Q: The target is the large ribosomal subunit protein eL31 from Thermoplasma, and the binder is a nanobody. Both the structures and the binding outcomes discussed here are computed, not measured. Numbering simply runs along each chain.
Target sequence: MADETVAQEVIINVPLRDAKASSRKRRADTAVSILRNFVSKKMKIDKGKIWIDPKVSEKIWERGREHIPSKMSVKVIKLEEGTTEIIMP
Starting binder sequence: QVQLVESGGGSVQAGGSLRLSCAASGSSVSDYIVGWYRQAPGKQRELVAAIGDGIQIYYADFVKGRFTISRDNAKNTVYLQMNSLKPEDTAVYYCKARRLVYSGSLRYDYYWGQGTQVTVSS

Here is the predicted structure of the unmutated complex.
């Protein structure tokens, strides 16, 4: 068994307002996509190597799929093996 | 602590199909993000597909709909169904399980399987 070493971590603020352009039933899914794309672009990370922790998704959906936050703070964890996880700060 | 054993590799002609299995023991596979990686000779190991806690699924761009990752919690196994195989898919395929662990500080546990060879001939 092994322990994965954290190479880099940072807290960022992500605007989610553009998710409201989607239908009400899809806003939460769009917000998750916006979050992934924002982190990918801001930190120069391949979207395929970004993994979103369930607690982040739960925070986006806590008021239902139609009532998402306009912005959110997340912690981005880059692991030494090259993958990245987005978690709650 | 989880132990992973890959199986289902082998030789197949182009256009064929294989189903890889990543059998987990010691812990429930549903507690982990499980990914399939591949490594061809002389190349770096690359992510093929991953399945996470819940229904979060990711595929690399080169998959182009040919592969499907799935999880069977009753059998504690993650699968990679590989269809329309091409010679460039030839590689050793590995599964990896990763989990976030809090114990006063942030850390991750990860585990690799031993790999299974996939050979696609033209």
């Amino acid at each position: 068994m092994a322990d994965e070493t954290v190479a880099q971590e940072v807290i960022i603020n992500v605007p989610l307002r553009d998710a409201k352009a989607s239908s009400r039933k899809r806003r939460a899914d769009t917000a998750v996509s916006i979050l992934r794309n924002f982190v990918s672009k801001k930190m120069k990370i391949d979207k395929g190597k970004i993994w979103i922790d369930p607690k982040v998704s739960e925070k986006i959906w806590e008021r239902g799929r139609e009532h998402i936050p306009s912005k959110m703070s997340v912690k981005v964890i880059k692991l030494e093996e090259g993958t990245t996880e987005i978690i709650m700060p | 602590q989880v132990q992973l054993v890959e199986s289902g590799g082998g030789s197949v002609q182009a256009g064929g199909s294989l189903r890889l299995s990543c059998a987990a023991s010691g812990s429930s596979v549903s507690d982990y993000i499980v990914g399939w990686y591949r490594q061809a000779p002389g190349k770096q190991r690359e992510l093929v597909a991953a399945i996470g806690d819940g229904i979060q699924i990711y595929y690399a761009d080169f998959v182009k709909g040919r592969f499907t990752i799935s999880r069977d919690n009753a059998k504690n196994t993650v699968y990679l169904q590989m269809n329309s195989l091409k010679p460039e898919d030839t590689a050793v395929y590995y599964c990896k399980a990763r989990r976030l662990v809090y114990s006063g500080s942030l850390r991750y546990d990860y585990y690799w399987g031993q790999g299974t060879q996939v050979t696609v001939s033209s």
The first step pairs two edits in the binder's CDR3, Leu100→Ile + Tyr111→Ser. How does the pair compare with the start?

A: It comes out level in the prediction, so the start remains the best design so far. Leu100 touches the target's Ile87; Ile100 keeps that contact and adds Glu85. Tyr111 rests on Met1, a contact Ser111 loses. Nearby, Tyr102 gains a hydrogen bond to Asp53, while Tyr108 and Tyr110 lose backbone pairing with Glu4 and Ala2. Gains and losses may offset each other, but the two edits can't be separated.

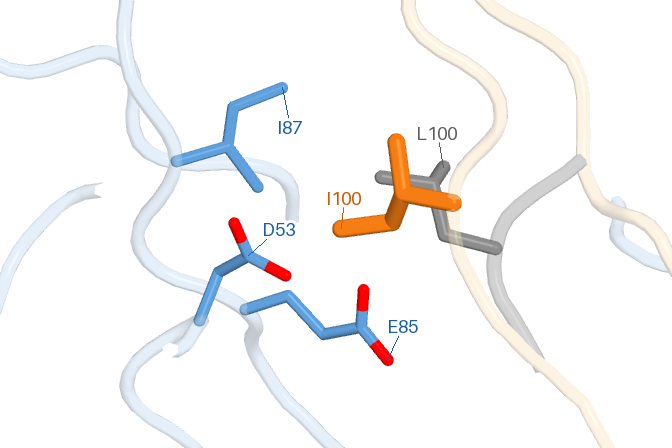
Leu100→Ile near target residues Asp53, Glu85 and Ile87, with the old side chain gray, the new one orange and the target blue. Each close-up shows one of several predicted models, with close polar atoms joined by dashes; the text counts only contacts that most of the models share.

Q: Next is Ile55→Arg, in CDR2. What does a long, positively charged side chain do there?

A: Its predicted effect is neutral, and the edit is not carried forward. Neither Ile55 nor Arg55 holds a steady contact with the target, which probably explains the small effect. The neighboring Gln56 does lose its hydrogen bond to the target's Arg36, yet the ranking hardly moves.

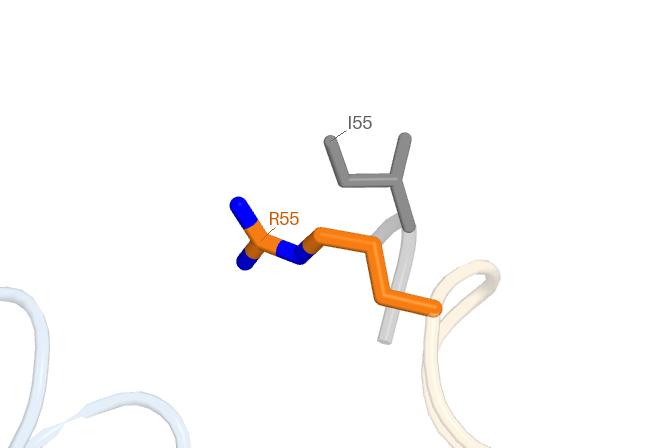
Ile55→Arg in CDR2, with no target residue close enough to be drawn.

Q: What about that neighbor itself, with Gln56→Met?

A: This edit is expected to reduce affinity, so Gln56 stays. Gln56 hydrogen-bonds to Arg36 and to the backbone of Ile52, and also lies against Trp51. The model can't place Met56 reliably, so its contacts are unknown. A likely reason for the drop is that methionine's side chain is nonpolar and can't replace those hydrogen bonds.

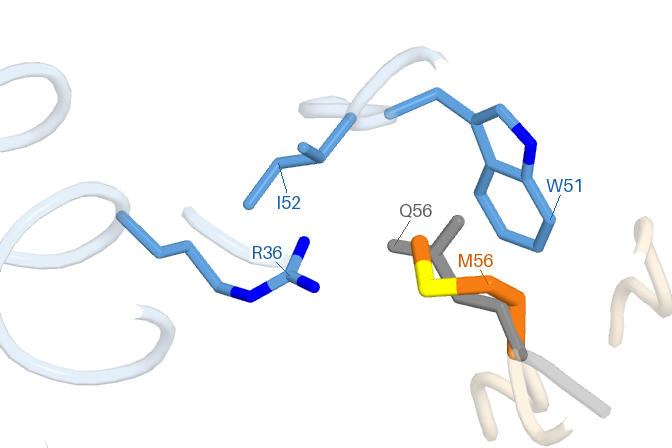
Gln56→Met, laid onto the earlier design's pose, near target residues Arg36, Trp51 and Ile52.

Q: Does Ala50→Met, a larger side chain at another CDR2 position, change anything?

A: No clear change is predicted, and the best design so far keeps Ala50. Ala50 touches Trp51; Met50 keeps that contact and reaches Thr83 as well. Meanwhile, Tyr108 loses its contact with Glu4. The extra reach may simply be balanced by that loss.

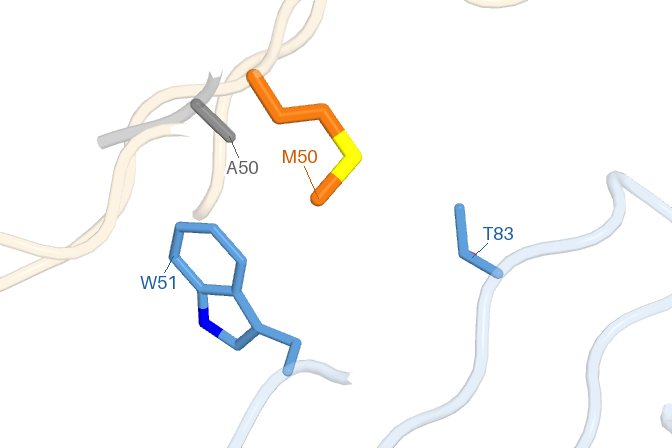
Ala50→Met near target residues Trp51 and Thr83.

Q: Tyr108 sits in CDR3. How does Tyr108→Arg fare?

A: It comes out behind in the prediction and is dropped. Tyr108 pairs backbone to backbone with Glu4, hydrogen-bonds to Glu85, and lies against Glu4, Ile77, Leu79 and Glu85. Arg108 has no dependable position in the model. Its positive charge might seem suited to the two glutamates, but it probably doesn't make up for losing an aromatic ring beside Ile77 and Leu79.

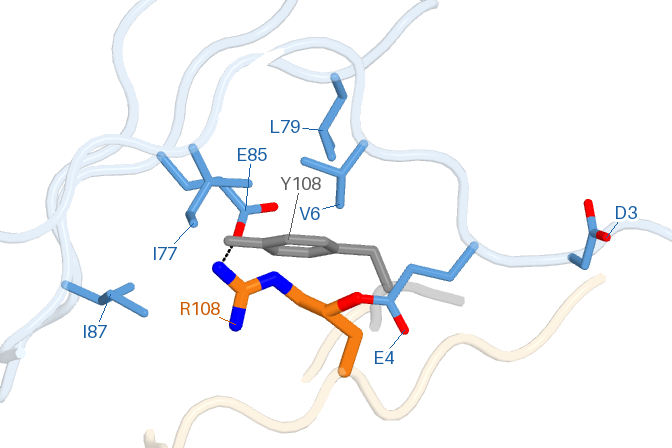
Tyr108→Arg near target residues including Glu4, Ile77, Leu79 and Glu85.

Q: The next step joins a CDR2 edit to a CDR3 edit: Gly52→Phe + Leu100→Pro. What is the result?

A: The pair is expected to enhance affinity and becomes the best design so far. Gly52 only grazes Trp51, whereas Phe52 lies against Lys49, Trp51 and Thr83. Position 100 moves from Ile87 to Trp51. The whole binder also shifts: Asp53 gains a hydrogen bond to Trp51, and Val101 gains contact with Ile77 and a backbone hydrogen bond to Glu85, while Ile33 and Ala50 lose Trp51. The added aromatic surface may help, but the credit can't be divided between the edits.

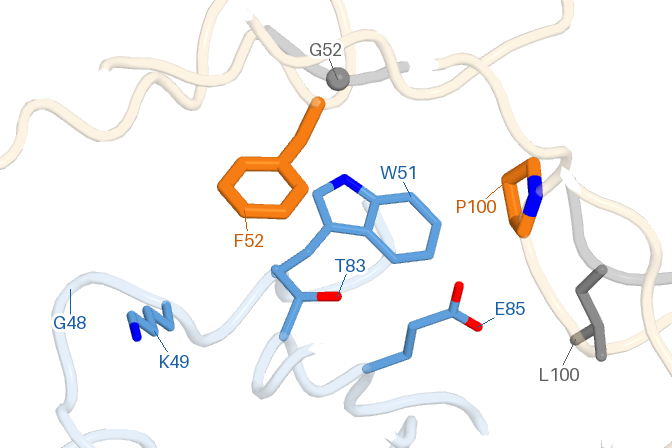
Gly52→Phe + Leu100→Pro, with the old binder laid onto the new pose, near target residues including Lys49, Trp51, Thr83 and Glu85.

Q: On that new background, what does Ser103→Gly do in CDR3?

A: The predicted effect is negative, so Ser103 is kept. The contacts don't explain why: neither residue touches the target steadily. Around them, Val101 gains contact with Glu85 and Tyr108 loses Thr5.

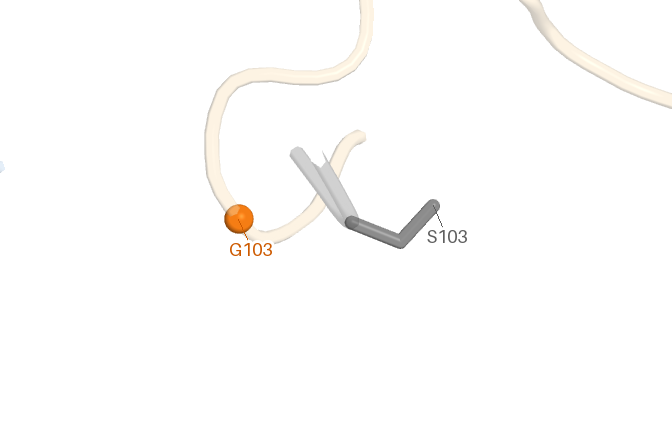
Ser103→Gly in CDR3, with no target residue close enough to be drawn.

Q: Now another pair, Phe52→His + Tyr110→Phe. Position 110 is in CDR3. Does it compete?

A: It falls behind the best design so far, which stands. Phe52 contacts Lys49, Trp51 and Thr83, while Tyr110 pairs through its backbone with Asp3 and touches Asp3 and Thr5. Neither replacement is placed with confidence. Histidine is smaller and more polar than phenylalanine, which may suit this patch less well, but the pair doesn't show which edit does the harm.

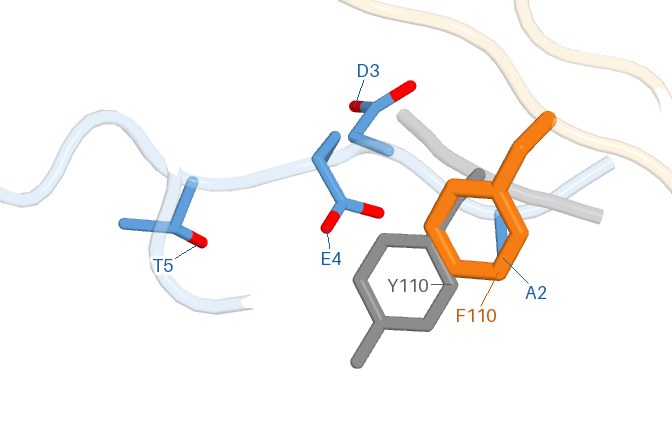
Tyr110→Phe, from the step that also carries Phe52→His, near target residues Ala2, Asp3, Glu4 and Thr5.

Q: Phe52→Leu tests position 52 alone. What does it show?

A: Affinity is expected to fall, and Phe52 remains. Leu52 has no reliable position, so its contacts can't be compared with those Phe52 makes to Lys49, Trp51 and Thr83. Leucine is nonpolar too, so the missing aromatic ring is a plausible cause.

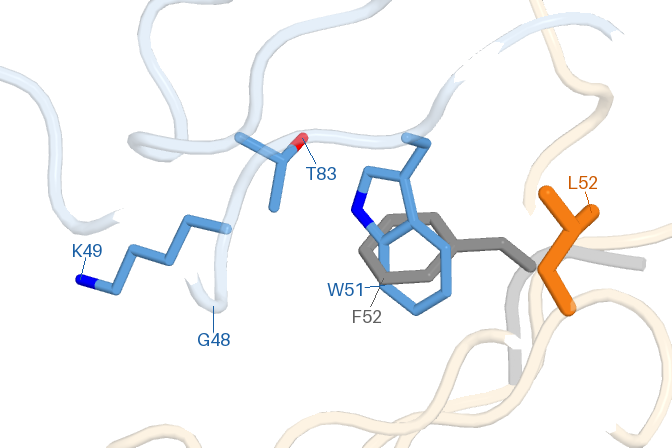
Phe52→Leu near target residues Gly48, Lys49, Trp51 and Thr83.

Q: And Tyr102→Ser, in CDR3?

A: This one ranks worse in the prediction and is left out. Tyr102 has only a marginal contact with Ile87 here, and Ser102 has no steady one. Val101 gains contact with Glu85, without rescuing the ranking. Losing a large aromatic side chain may matter, though such a slight contact explains little.

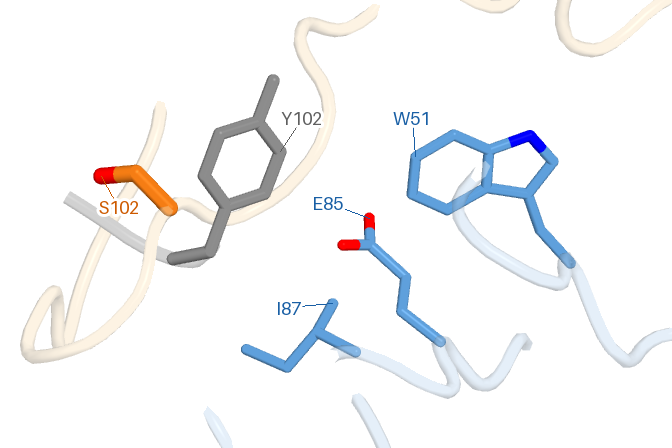
Tyr102→Ser near target residues Trp51, Glu85 and Ile87.

Q: What if Tyr58→His in CDR2 is joined with Val101→Glu in CDR3?

A: The predicted effect is strongly negative, and neither edit is kept. Tyr58 lies against Gly48 and Lys49. Val101 touches Ile77 and Leu79, and its backbone hydrogen-bonds to Glu85. Both new side chains are poorly defined in the model. A negative charge beside Glu85 and two nonpolar residues is probably unwelcome, but the loss can't be pinned on either edit.

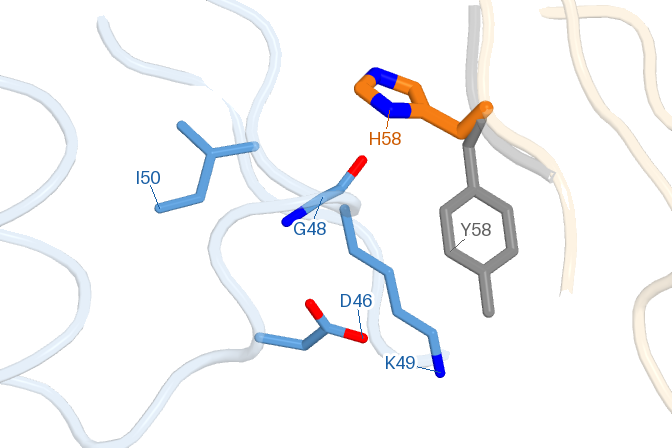
Tyr58→His, from the step that also carries Val101→Glu, laid onto the earlier design's pose near target residues Asp46, Gly48, Lys49 and Ile50.

Q: Back to position 108: is Tyr108→Leu any different from arginine?

A: It too comes out behind, so Tyr108 stays. In the shifted pose, Tyr108 pairs by backbone with Thr5, hydrogen-bonds to Glu81, and touches Thr5, Val6, Ala7 and Leu79. Leu108 contacts Glu4, Val6 and Leu79 but loses both kinds of hydrogen bond. Leucine is nonpolar but not aromatic, and its side chain can't hydrogen-bond, which probably counts against it.

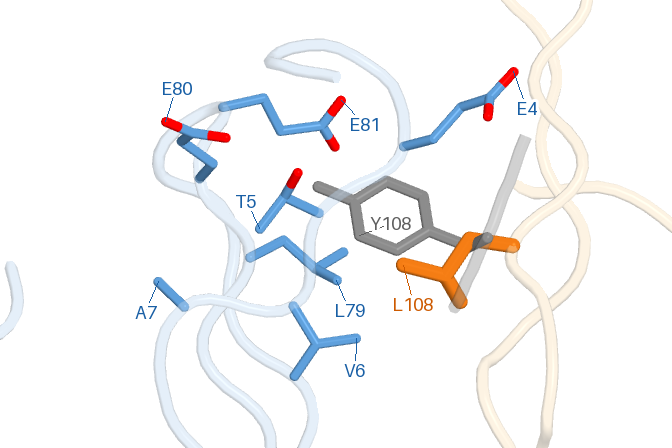
Tyr108→Leu near target residues including Thr5, Val6, Leu79 and Glu81.

Q: What follows from the small CDR2 edit Gly54→Ala?

A: It comes out ahead in the prediction and is carried forward. Nothing in the contacts accounts for this, since neither Gly54 nor Ala54 touches the target steadily.

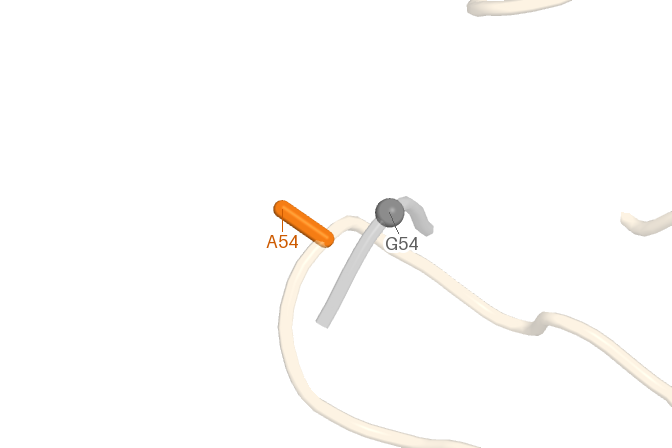
Gly54→Ala in CDR2, with no target residue close enough to be drawn.

Q: With Ala54 in place, what does Tyr110→Ala do?

A: Affinity is expected to improve, making this the new best design so far. Tyr110 touches Thr5; Ala110 instead pairs by backbone with Ala2 and contacts Glu4. Around it, Lys96 gains a salt bridge with Glu4, and Tyr108 and Trp112 each gain a hydrogen bond to that same residue. The smaller side chain may leave room for this closer arrangement.

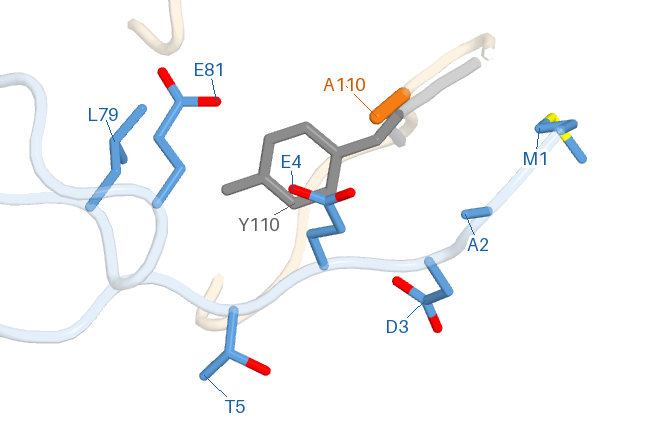
Tyr110→Ala near target residues including Ala2, Glu4, Thr5 and Glu81.

Q: Can position 100 take a charge, as in Pro100→Lys?

A: The prediction puts it behind, and Pro100 is retained. Pro100 rests on Trp51, while Lys100 just reaches Glu85. Ser103 gains a hydrogen bond to Lys75, but Arg98 loses contact with Glu81 and Tyr102 loses Ile87. A weak approach to an acidic residue probably doesn't repay the lost nonpolar contact.

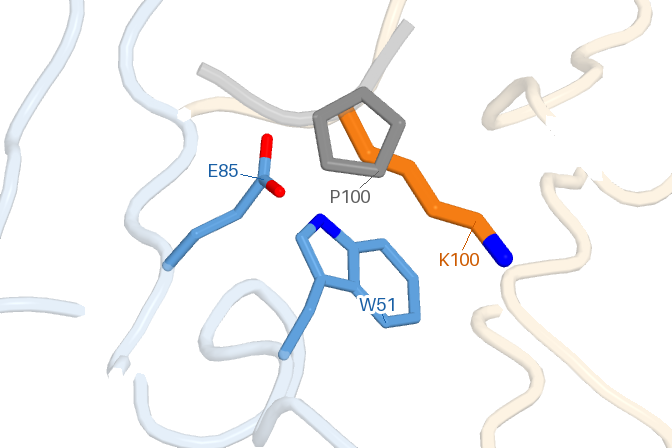
Pro100→Lys near target residues Trp51 and Glu85.

Q: How about a different replacement at position 56, Gln56→Pro?

A: A large loss of affinity is predicted, so Gln56 stays. It still hydrogen-bonds to Arg36 and the backbone of Ile52, and touches Trp51 and Ile52. Pro56 isn't placed reliably. Like methionine, proline has no polar side chain group to restore those hydrogen bonds.

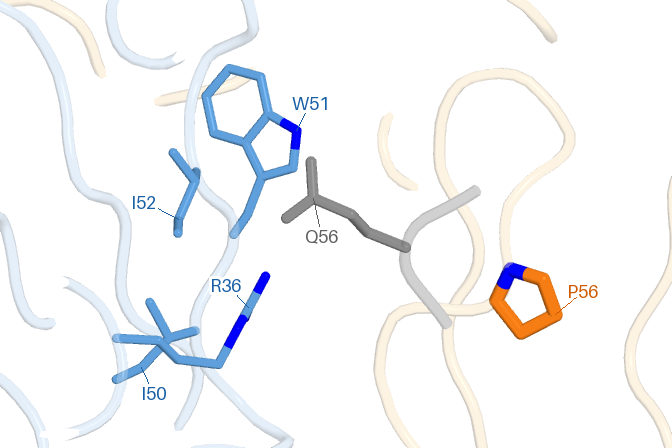
Gln56→Pro, laid onto the earlier design's pose, near target residues Arg36, Ile50, Trp51 and Ile52.

Q: And Tyr58→Pro, which changes position 58 by itself?

A: This is also far worse in the prediction and is rejected. Tyr58 contacts Gly48 and Lys49, and Pro58 has no trustworthy placement. Proline is smaller and lacks the aromatic ring, so lost contact surface is a reasonable inference.

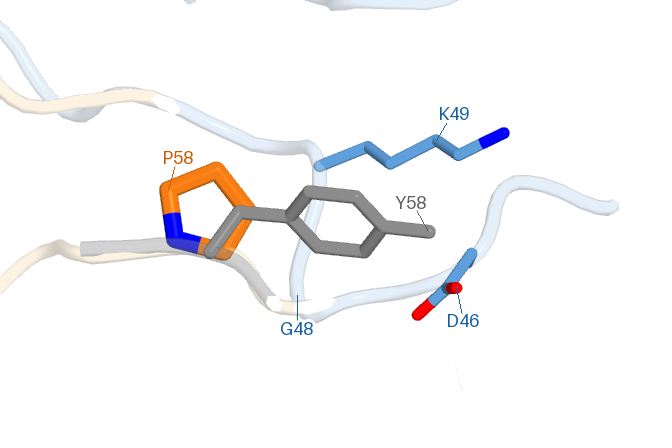
Tyr58→Pro, laid onto the earlier design's pose, near target residues Asp46, Gly48 and Lys49.

Q: Arg107, in CDR3, is charged. Does Arg107→Thr matter?

A: Hardly: the two rank about equally, and Arg107 is kept. Arg107 touches Asp3 and forms a salt bridge with it. Thr107 gives that up and contacts Glu4 instead. This salt bridge seems to add little to the predicted affinity.

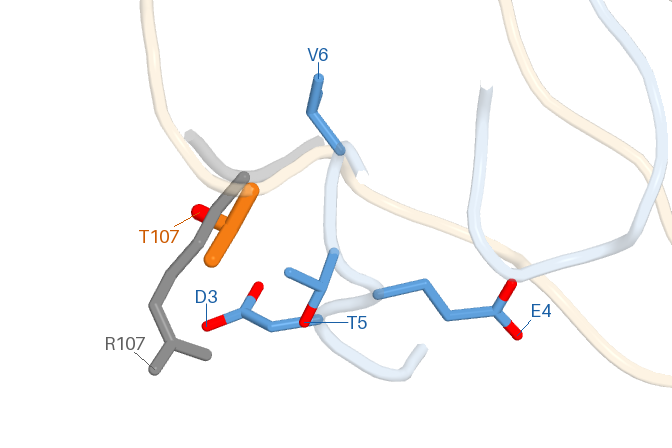
Arg107→Thr near target residues Asp3, Glu4, Thr5 and Val6.

Q: Would a larger aromatic residue serve at 102, with Tyr102→Trp?

A: It is expected to reduce affinity, and Tyr102 remains. Tyr102 now touches Trp51, Asp53 and Ile87, whereas Trp102 only skims Ile77. New hydrogen bonds, from Ser103 to Lys75 and from the backbone of Gly104 to Glu9, don't compensate, and Gln56 loses contact with Ile52. Tryptophan's greater size may fit poorly here.

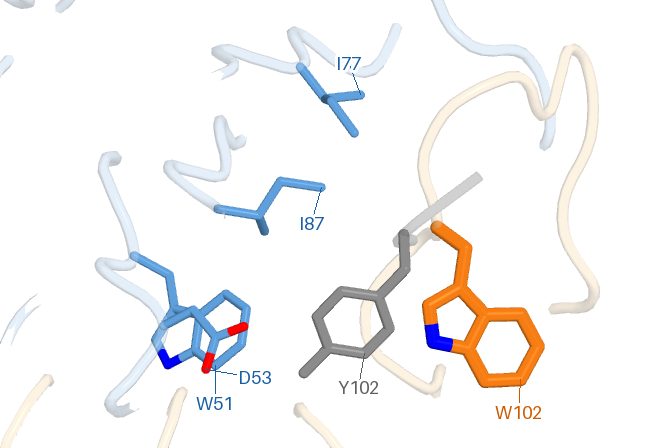
Tyr102→Trp near target residues Trp51, Asp53, Ile77 and Ile87.

Q: Which design stands as the overall best?

A: The one reached with Tyr110→Ala. It differs from the start by Gly52→Phe, Gly54→Ala, Leu100→Pro and Tyr110→Ala, and is predicted to be far better, with moderate confidence in its modelled interface.
Final binder sequence: QVQLVESGGGSVQAGGSLRLSCAASGSSVSDYIVGWYRQAPGKQRELVAAIFDAIQIYYADFVKGRFTISRDNAKNTVYLQMNSLKPEDTAVYYCKARRPVYSGSLRYDAYWGQGTQVTVSS

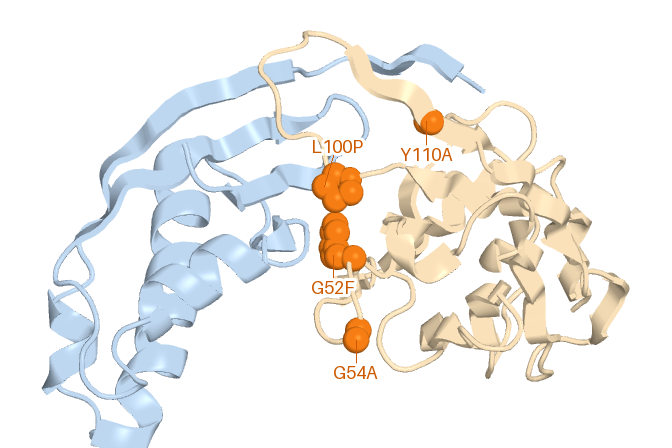
The whole final complex, with the target pale blue, the binder pale orange and the side chains that differ from the start shown as orange spheres.

Q: What, then, does this target want from a binder?

A: The predictions favor aromatic and nonpolar contact around the target's Trp51, with hydrogen bonds at its edge. Position 52 favors phenylalanine: leucine alone ranks worse, and so does histidine, though only in a pair. Position 56 favors glutamine, whose hydrogen bonds neither methionine nor proline can supply. Tyrosine looks important at 58, where proline is very costly; the histidine result is clouded by its partner edit.

In CDR3, Tyr108 combines an aromatic ring with hydrogen bonding, and neither arginine nor leucine replaces it. Tyr102 is favored over both a smaller and a larger side chain. Proline at 100 ranks above lysine, but its gain over leucine came together with Phe52. A small residue suits 110, where alanine goes with more contacts to Glu4. Val101 sits between nonpolar residues and Glu85, so a negative charge there looks risky, though it was tried only in a pair.

Lys96 and Arg98 form salt bridges with the target's acidic residues, which makes them sensible to keep, though neither was varied. Positive charge isn't a general remedy, however: it brings no gain at 55 and a loss at 100 and 108. Positions 50, 55 and 107 tolerate the changes tried. Ser103 and Ala54 are favored for reasons the contacts don't reveal.